Editing a nanobody against a YbjN domain-containing protein

We start with a nanobody of 117 residues, modelled against the strands and neighbouring loops of a YbjN domain-containing protein from Gleimia hominis. Nothing here is measured in a laboratory: the structures and all effects on binding are computed.

Target sequence: MSDLTVTFDRVKAAAQRLKWDFDVAEGEETLIAGFEDAFVTVPFQPEVLTCVTFDPNTAVPMDQFDAVAAWANQWNTTCLYGNAYAKVNEHAGNVALVTSAGVPIHEGATDAQLDSWLLTIVGACVHACAEFRAHRQAE

Starting nanobody: QVQLQESGGGLVQPGGSLRLSCAASGSIRNVWEVGWYRQAPGKQREPVAISLSEGVINYAEPVKGRFTISRDNAQNKVYLQMNSLKPEDTAVYYCWLGNFLIGKESWGQGTQVTVSS

The predicted pose of the binder on its target:
Amino acid sequence: MSDLTVTFDRVKAAAQRLKWDFDVAEGEETLIAGFEDAFVTVPFQPEVLTCVTFDPNTAVPMDQFDAVAAWANQWNTTCLYGNAYAKVNEHAGNVALVTSAGVPIHEGATDAQLDSWLLTIVGACVHACAEFRAHRQAE
Amino acid sequence: QVQLQESGGGLVQPGGSLRLSCAASGSIRNVWEVGWYRQAPGKQREPVAISLSEGVINYAEPVKGRFTISRDNAQNKVYLQMNSLKPEDTAVYYCWLGNFLIGKESWGQGTQVTVSS
């Protein structure tokens, strides 16, 4: 019986096979990277591999929270995978559109599955960020 | 934890300039948010300048037009150029590093800036 347990080392290896330029968040089992101006994080947990992302260039003032939330809600009704939501960035004093996607990994994965899943969850998040960026630029 | 160390503080006359520097022990690429806070005696720590990216910067109102934050991602350094200093700018200045998505932050130990005749 092969050991298909997903570990953080295996997640790092998958990102390396995909030829991503990434860092590991110091003190965390989390990949961090930039793609097309989006800040991408991939926190590892034994049960789920998650991507959480936002584009800082699309952040808006605090009084526009409802507009971001409305865009996110509409996006969520039409997207096939992942989700978007408005989140306050208290340090910056603004509102970001955050996108996220995940895949359960508790039952393990082959290297091919892990590569595909990582690409998919990051791709979904980056795509949603790009669509919001286009929306912001058209305003 | 990324360790942060400030330098460049000191005593300066009103109208003078100082450049604060912050060295980080690890990567501060555009994925990390960077900033400067200050704390005057008897007051709460307050934000001075927060940079989400090179093009997305928020300055506190009292320092707009006088202070400029910048970063050198290759050298893992953050800077605060402070011009036209006023006595009200007297405080301990802290370098800050954060990641909004994972809820992590690091603070420097602070550097004293004193603006006095």
């Amino acid at each position: 019986m092969s050991d298909l347990t997903v570990t953080f080392d295996r997640v790092k290896a998958a990102a390396q096979r995909l030829k991503w330029d990434f860092d590991v968040a110091e003190g965390e089992e989390t990949l961090i990277a930039g793609f097309e101006d989006a800040f991408v994080t991939v926190p590892f947990q034994p049960e789920v591999l998650t991507c959480v992302t936002f584009d800082p260039n699309t952040a808006v003032p605090m009084d526009q929270f409802d507009a971001v939330a409305a865009w996110a809600n509409q996006w969520n009704t039409t997207c096939l995978y992942g989700n978007a939501y408005a989140k306050v960035n208290e340090h910056a004093g603004n509102v970001a559109l955050v996108t996220s996607a995940g895949v359960p990994i508790h039952e393990g994965a082959t290297d091919a599955q892990l590569d595909s899943w990582l690409l998919t969850i990051v791709g979904a998040c980056v795509h949603a960020c790009a669509e919001f960026r286009a929306h912001r630029q058209a305003e | 934890q990324v360790q942060l160390q400030e330098s460049g503080g000191g005593l300066v006359q009103p109208g003078g300039s100082l450049r604060l520097s912050c060295a980080a022990s690890g990567s501060i690429r555009n994925v990390w948010e960077v900033g400067w806070y200050r704390q005057a005696p008897g007051k709460q720590r307050e934000p001075v300048a927060i940079s989400l990216s090179e093009g997305v910067i928020n300055y506190a109102e009292p320092v707009k037009g006088r202070f400029t934050i910048s970063r050198d991602n290759a050298q893992n350094k953050v800077y605060l150029q402070m011009n036209s200093l006023k006595p009200e700018d007297t405080a301990v200045y802290y370098c800050w590093l954060g990641n909004f998505l994972i809820g992590k932050e690091s603070w420097g130990q602070g550097t004293q800036v004193t603006v006095s005749s």

Numbering runs sequentially along each chain, without an antibody scheme. The binder's first binding loop, CDR1, lies by the target's Asp21, Asp23 and Ile32, and CDR2 meets target Pro56, Asn57 and Ala92. CDR3 lays its Phe100 and Leu101 across the strands. This design is the current lead until a variant outperforms it.

Judge the Glu105Leu variant, in CDR3: does predicted binding drop? Yes, sharply, and we keep the starting design. Glutamate hydrogen-bonds to the target's His91, whereas leucine only rests against it, and contacts with target Glu26 and Phe39 shift elsewhere. The position may prefer a polar or acidic side chain to a greasy one.

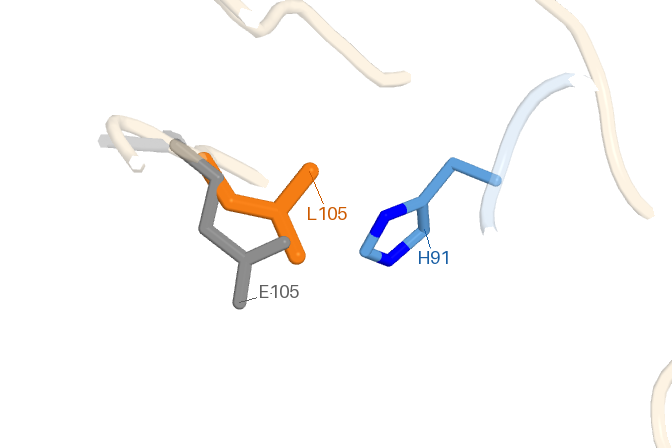
Glu105Leu beside target His91, with the old side chain gray, the new one orange and the target's residues blue. Only one of the repeated predictions is pictured each time, with dashes for its possible hydrogen bonds; the discussion ignores those that don't recur across predictions.

What is the net effect of Arg29His, in CDR1? Essentially none is predicted, so arginine stays. Its salt bridges to the target's Asp21 and Asp23 disappear in the variant, but histidine still lies against Asp23 and hydrogen-bonds to it, which seems to be adequate compensation.

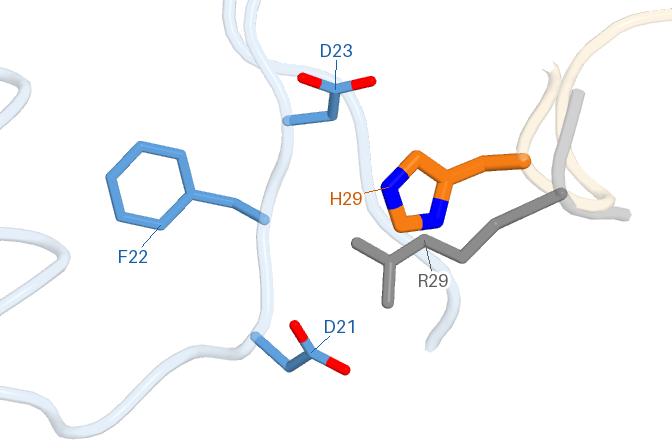
Arg29His with target Asp21, Phe22 and Asp23.

Is Asn30Phe, next door, harmful or helpful? Helpful, by prediction, and the variant becomes the current lead. Asparagine has no lasting partner, while the phenyl ring settles against the target's Asp21, Phe22, Asp23, Ile32, Ala33 and Gly34. Covering this partly nonpolar patch is the likely benefit, though hydrogen bonds also appear elsewhere, to target Glu26 and Thr41.

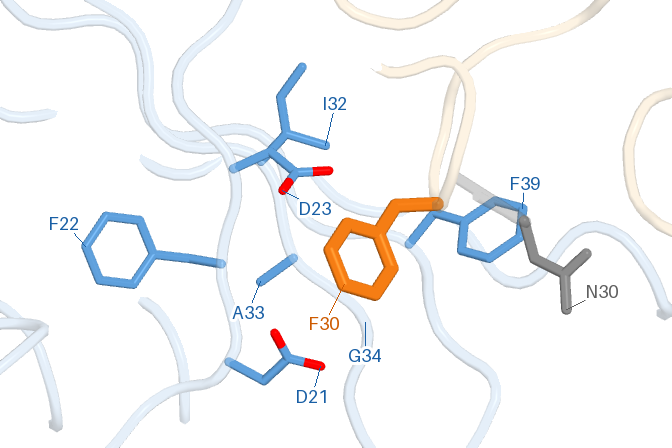
Asn30Phe with target Asp21 to Asp23, Ile32 to Gly34, and Phe39.

Is modelled binding lower or higher after Arg29Asn? Lower, so the edit is dropped. Asparagine hydrogen-bonds to the target's Asp23 but gives up the salt bridges, and the recently gained bonds to target Glu26 and Thr41 go too. Histidine does without those bridges in the earlier design, so the difference may be that the smaller asparagine no longer fits snugly against Asp23.

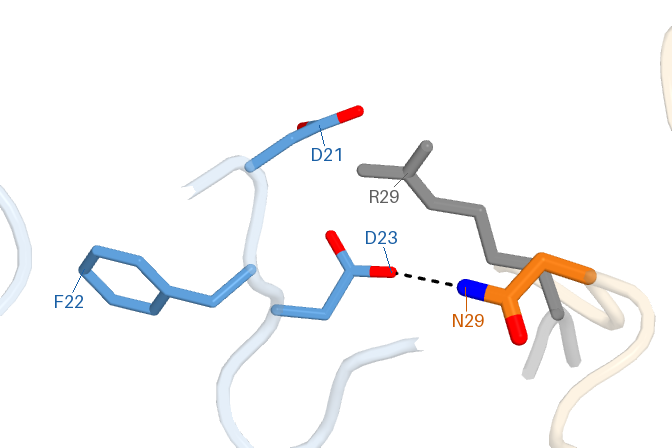
Arg29Asn beside target Asp21, Phe22 and Asp23.

What would you expect Trp32Gln, also in CDR1, to do to binding? It is predicted to strengthen it, and the edit joins Phe30 in the current lead. Tryptophan leans on the target's Ile32; glutamine instead reaches target Phe39 and Phe54 and hydrogen-bonds to Thr41. A slim side chain with a polar tip seems to suit a hydroxyl set among aromatic rings. Among other shifts, binder Leu52 now touches target Phe54, and binder Ser53 bonds to target Asn57.

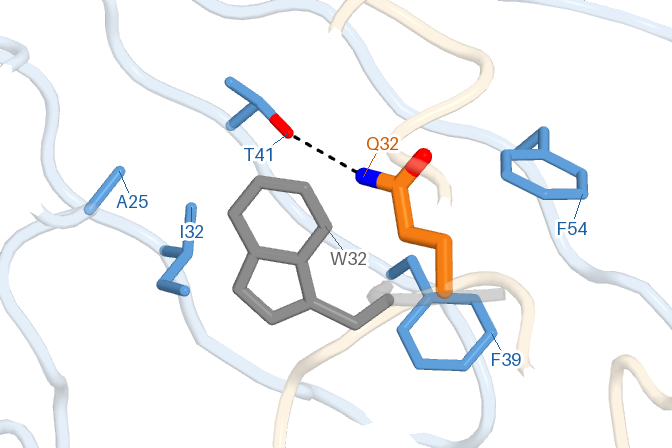
Trp32Gln with target Ala25, Ile32, Phe39, Thr41 and Phe54.

Now judge Phe30Tyr: does computed binding drop? No, it holds steady, and phenylalanine remains. Tyrosine covers the same patch and adds hydrogen bonds to the side chain and backbone of the target's Asp21. These may only repay the cost of taking its hydroxyl out of water, leaving the ring to do the useful work.

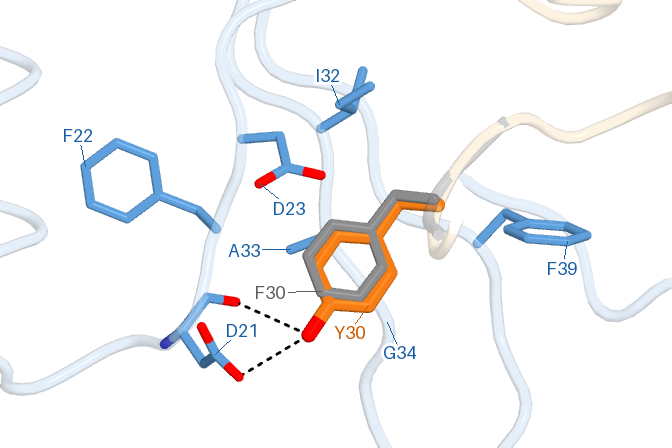
Phe30Tyr with target Asp21 to Asp23 and Ile32 to Gly34.

What is the net effect when the current lead receives Ser27Lys, in CDR1? A large predicted loss, so serine is kept. Serine hydrogen-bonds to the target's Asp23, while lysine finds no stable partner despite the nearby acids. Binder Phe30 also loses its hold on target Asp21, Phe22 and Asp23, suggesting that the long side chain unseats part of the loop.

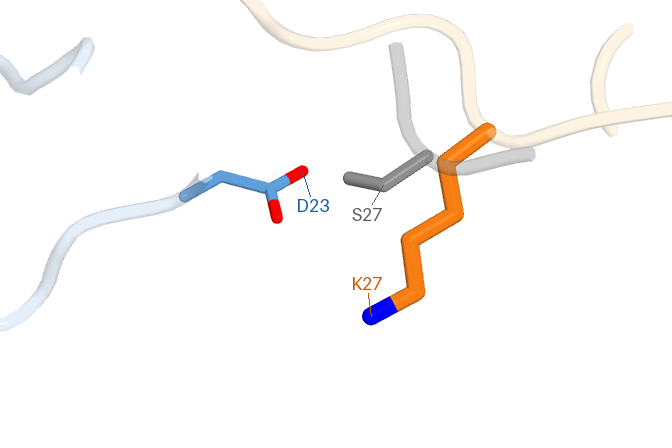
Ser27Lys beside target Asp23.

Does Gln32Phe harm or help? It harms, according to the prediction, and glutamine stays. The ring still meets the target's Phe39 and Phe54 but cannot hydrogen-bond to Thr41, and binder Phe100 and Leu101 each lose some contact. With tryptophan and phenylalanine both trailing glutamine, its polar tip or smaller bulk probably matters.

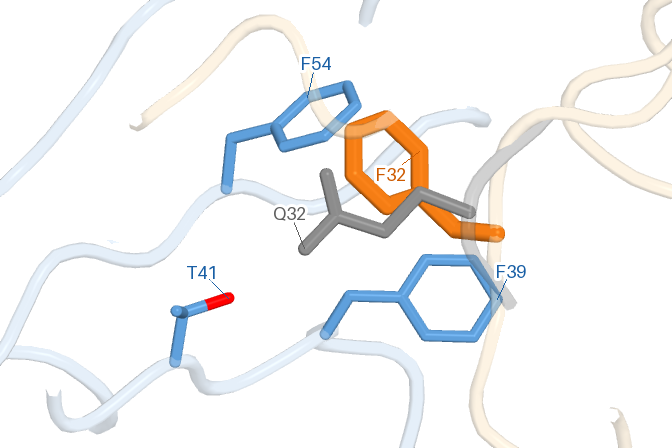
Gln32Phe with target Phe39, Thr41 and Phe54.

Is predicted binding lower or higher after Glu33Leu, in CDR1? Lower, and the current lead is unchanged. A hydrogen bond to the target's Asn89 is exchanged for simple contact with target His91. Leucine has nothing to offer the asparagine's amide, and its new contact apparently falls short of replacing the bond.

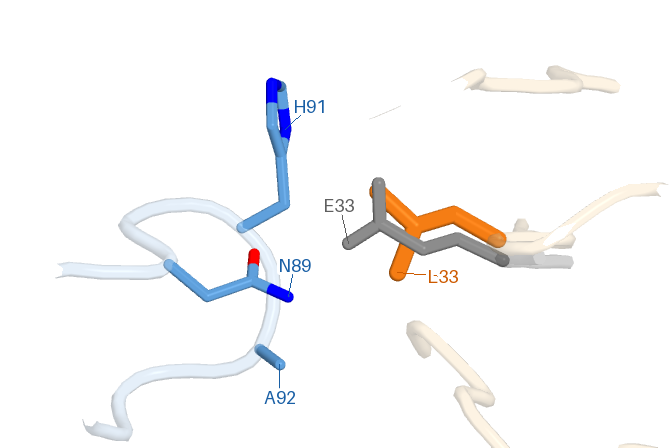
Glu33Leu with target Asn89, His91 and Ala92.

What, if anything, would you expect from Leu52His, in CDR2? Much weaker binding is predicted, so leucine stays. Both side chains touch the target's Pro56 and Ala92, but histidine misses target Phe54. These partners are all nonpolar, and a flat, polar ring is plausibly a poorer match for them than a branched hydrocarbon.

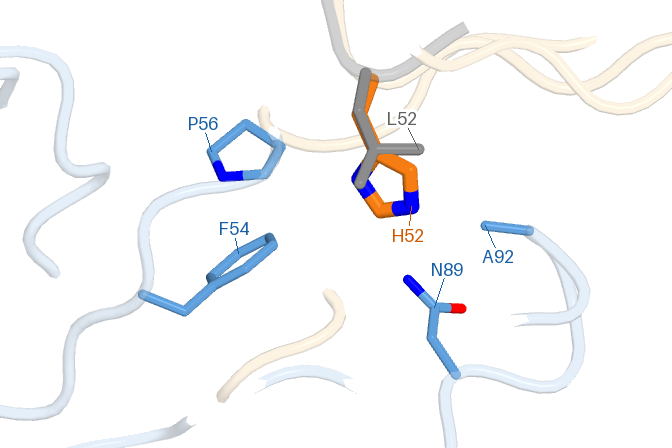
Leu52His with target Phe54, Pro56, Asn89 and Ala92.

Consider Arg29Lys together with Ser53Pro: does modelled binding drop? Yes, steeply, and neither edit is kept. Lysine retains the salt bridge to the target's Asp21 but loses arginine's links to Asp23 and the Phe22 backbone. Proline trades serine's hydrogen bond to target Asn57 for contact with target Phe39 and Pro56, while binder Leu52 comes away from target Phe54. Either edit, or both, could be responsible.

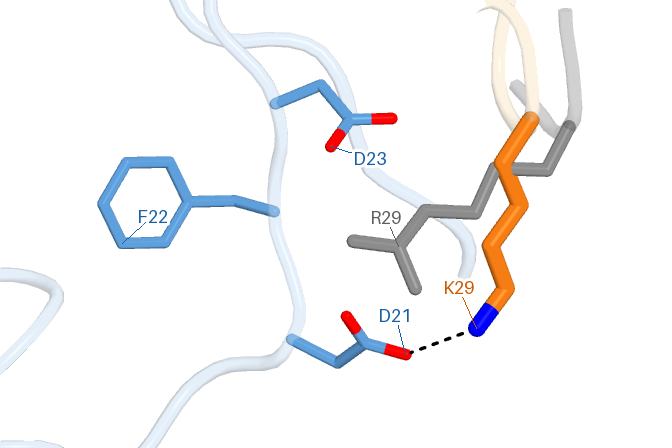
Arg29Lys with target Asp21, Phe22 and Asp23.

What is the net effect of Leu52Arg? A large loss in computed binding, so it is set aside. Like histidine, arginine reaches the target's Pro56 and Ala92 without reaching Phe54. Binder Ile50 also parts from target His91, and binder Ser53 from target Asn57. Both replacements point to a preference for a compact hydrophobic residue here.

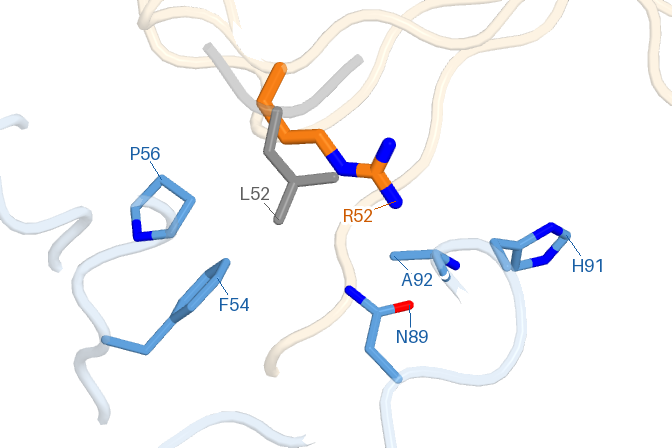
Leu52Arg with target Phe54, Pro56, Asn89, His91 and Ala92.

Is the CDR3 pair Gly103Asp and Glu105Asp harmful or helpful? Helpful, the prediction says, and both enter the current lead. Where glycine has no regular partner, Asp103 forms a salt bridge with the target's Lys87. Binder Glu105 by now only grazes target His91, and the shorter aspartate makes no lasting contact. Binder Asn99 also gains a hydrogen bond to target Thr41. The salt bridge is a tempting explanation, but neither edit is tested alone.

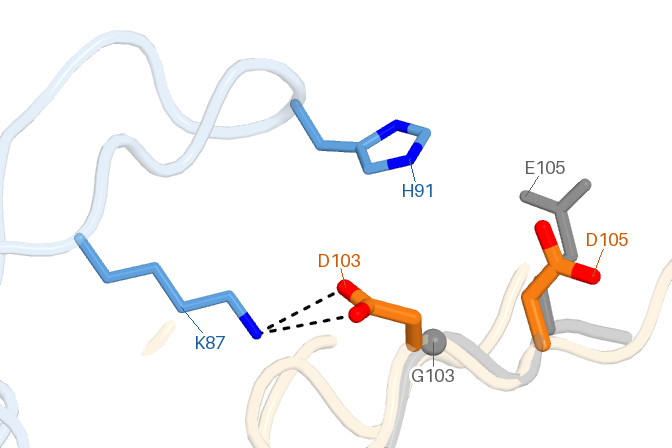
Gly103Asp and Glu105Asp with target Lys87 and His91.

Is binding lower or higher after Phe100Ile? Far lower in the prediction, so phenylalanine is retained. Its ring spans the target's Phe54, Lys87, Val88, Asn89, Ala96 and Val98. Isoleucine keeps only Phe54, Asn89 and a backbone hydrogen bond to Lys87, and binder Gln32 loses its bond to target Thr41. Being hydrophobic seems insufficient without the breadth of the ring.

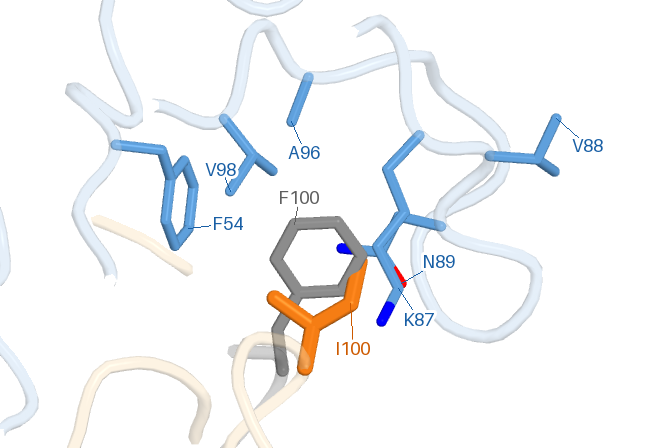
Phe100Ile with target Phe54, Lys87 to Asn89, Ala96 and Val98.

What would you expect Leu101Gln to do to the strength of binding? It is predicted to weaken it, and leucine stays. Glutamine hydrogen-bonds to the target's Thr41 and to the backbone of its Phe39 and Val52, but loses leucine's nonpolar contact with target Phe39 and Val98. Burying an amide in these largely greasy surroundings probably costs more than the new bonds return.

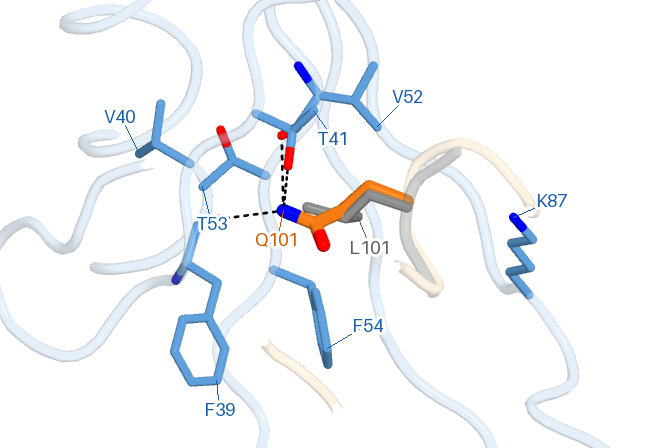
Leu101Gln with target Phe39 to Thr41, Val52 to Phe54, and Lys87.

The best design overall carries Asn30Phe, Trp32Gln, Gly103Asp and Glu105Asp. Its predicted binding is far better than that of the starting nanobody, and its interface is modelled with confidence.

Final nanobody: QVQLQESGGGLVQPGGSLRLSCAASGSIRFVQEVGWYRQAPGKQREPVAISLSEGVINYAEPVKGRFTISRDNAQNKVYLQMNSLKPEDTAVYYCWLGNFLIDKDSWGQGTQVTVSS

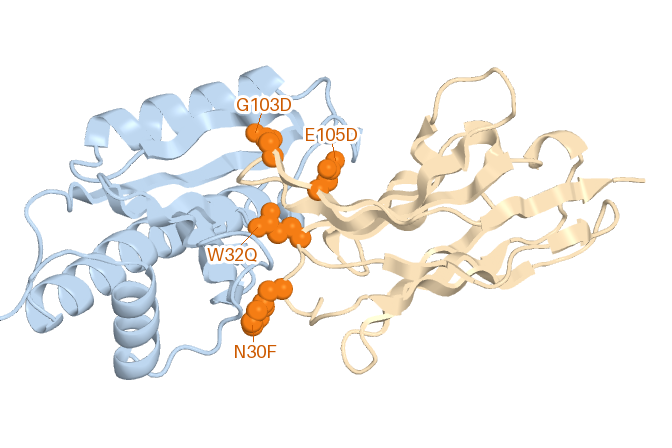
The whole final complex, with the target pale blue, the binder pale orange and the side chains that differ from the start as orange spheres.

So what does this target want from a binder? The predictions favor hydrophobic side chains shaped to their sites. On the binder, that means a broad ring at 100 and leucine at 101 over the strands, leucine at 52 against target Phe54, Pro56 and Ala92, and phenylalanine or tyrosine at 30 beside target Phe22 and Ile32.

Around these, they favor well-placed polar groups: binder Ser27 for target Asp23, binder Gln32 for target Thr41, and binder Glu33 for target Asn89. Position 29 suits arginine, or histidine in the starting design, lying close against target Asp23. Aspartates at 103 and 105 are favored as a pair, with the first facing target Lys87.

They argue against polar replacements at 52 and 101, a smaller side chain at 100, a long one at 27, and greasy substitutes at 32, 33 and 105. An added hydrogen bond or a complementary charge is no guarantee of a predicted gain, especially when it costs close contact that the binder already has.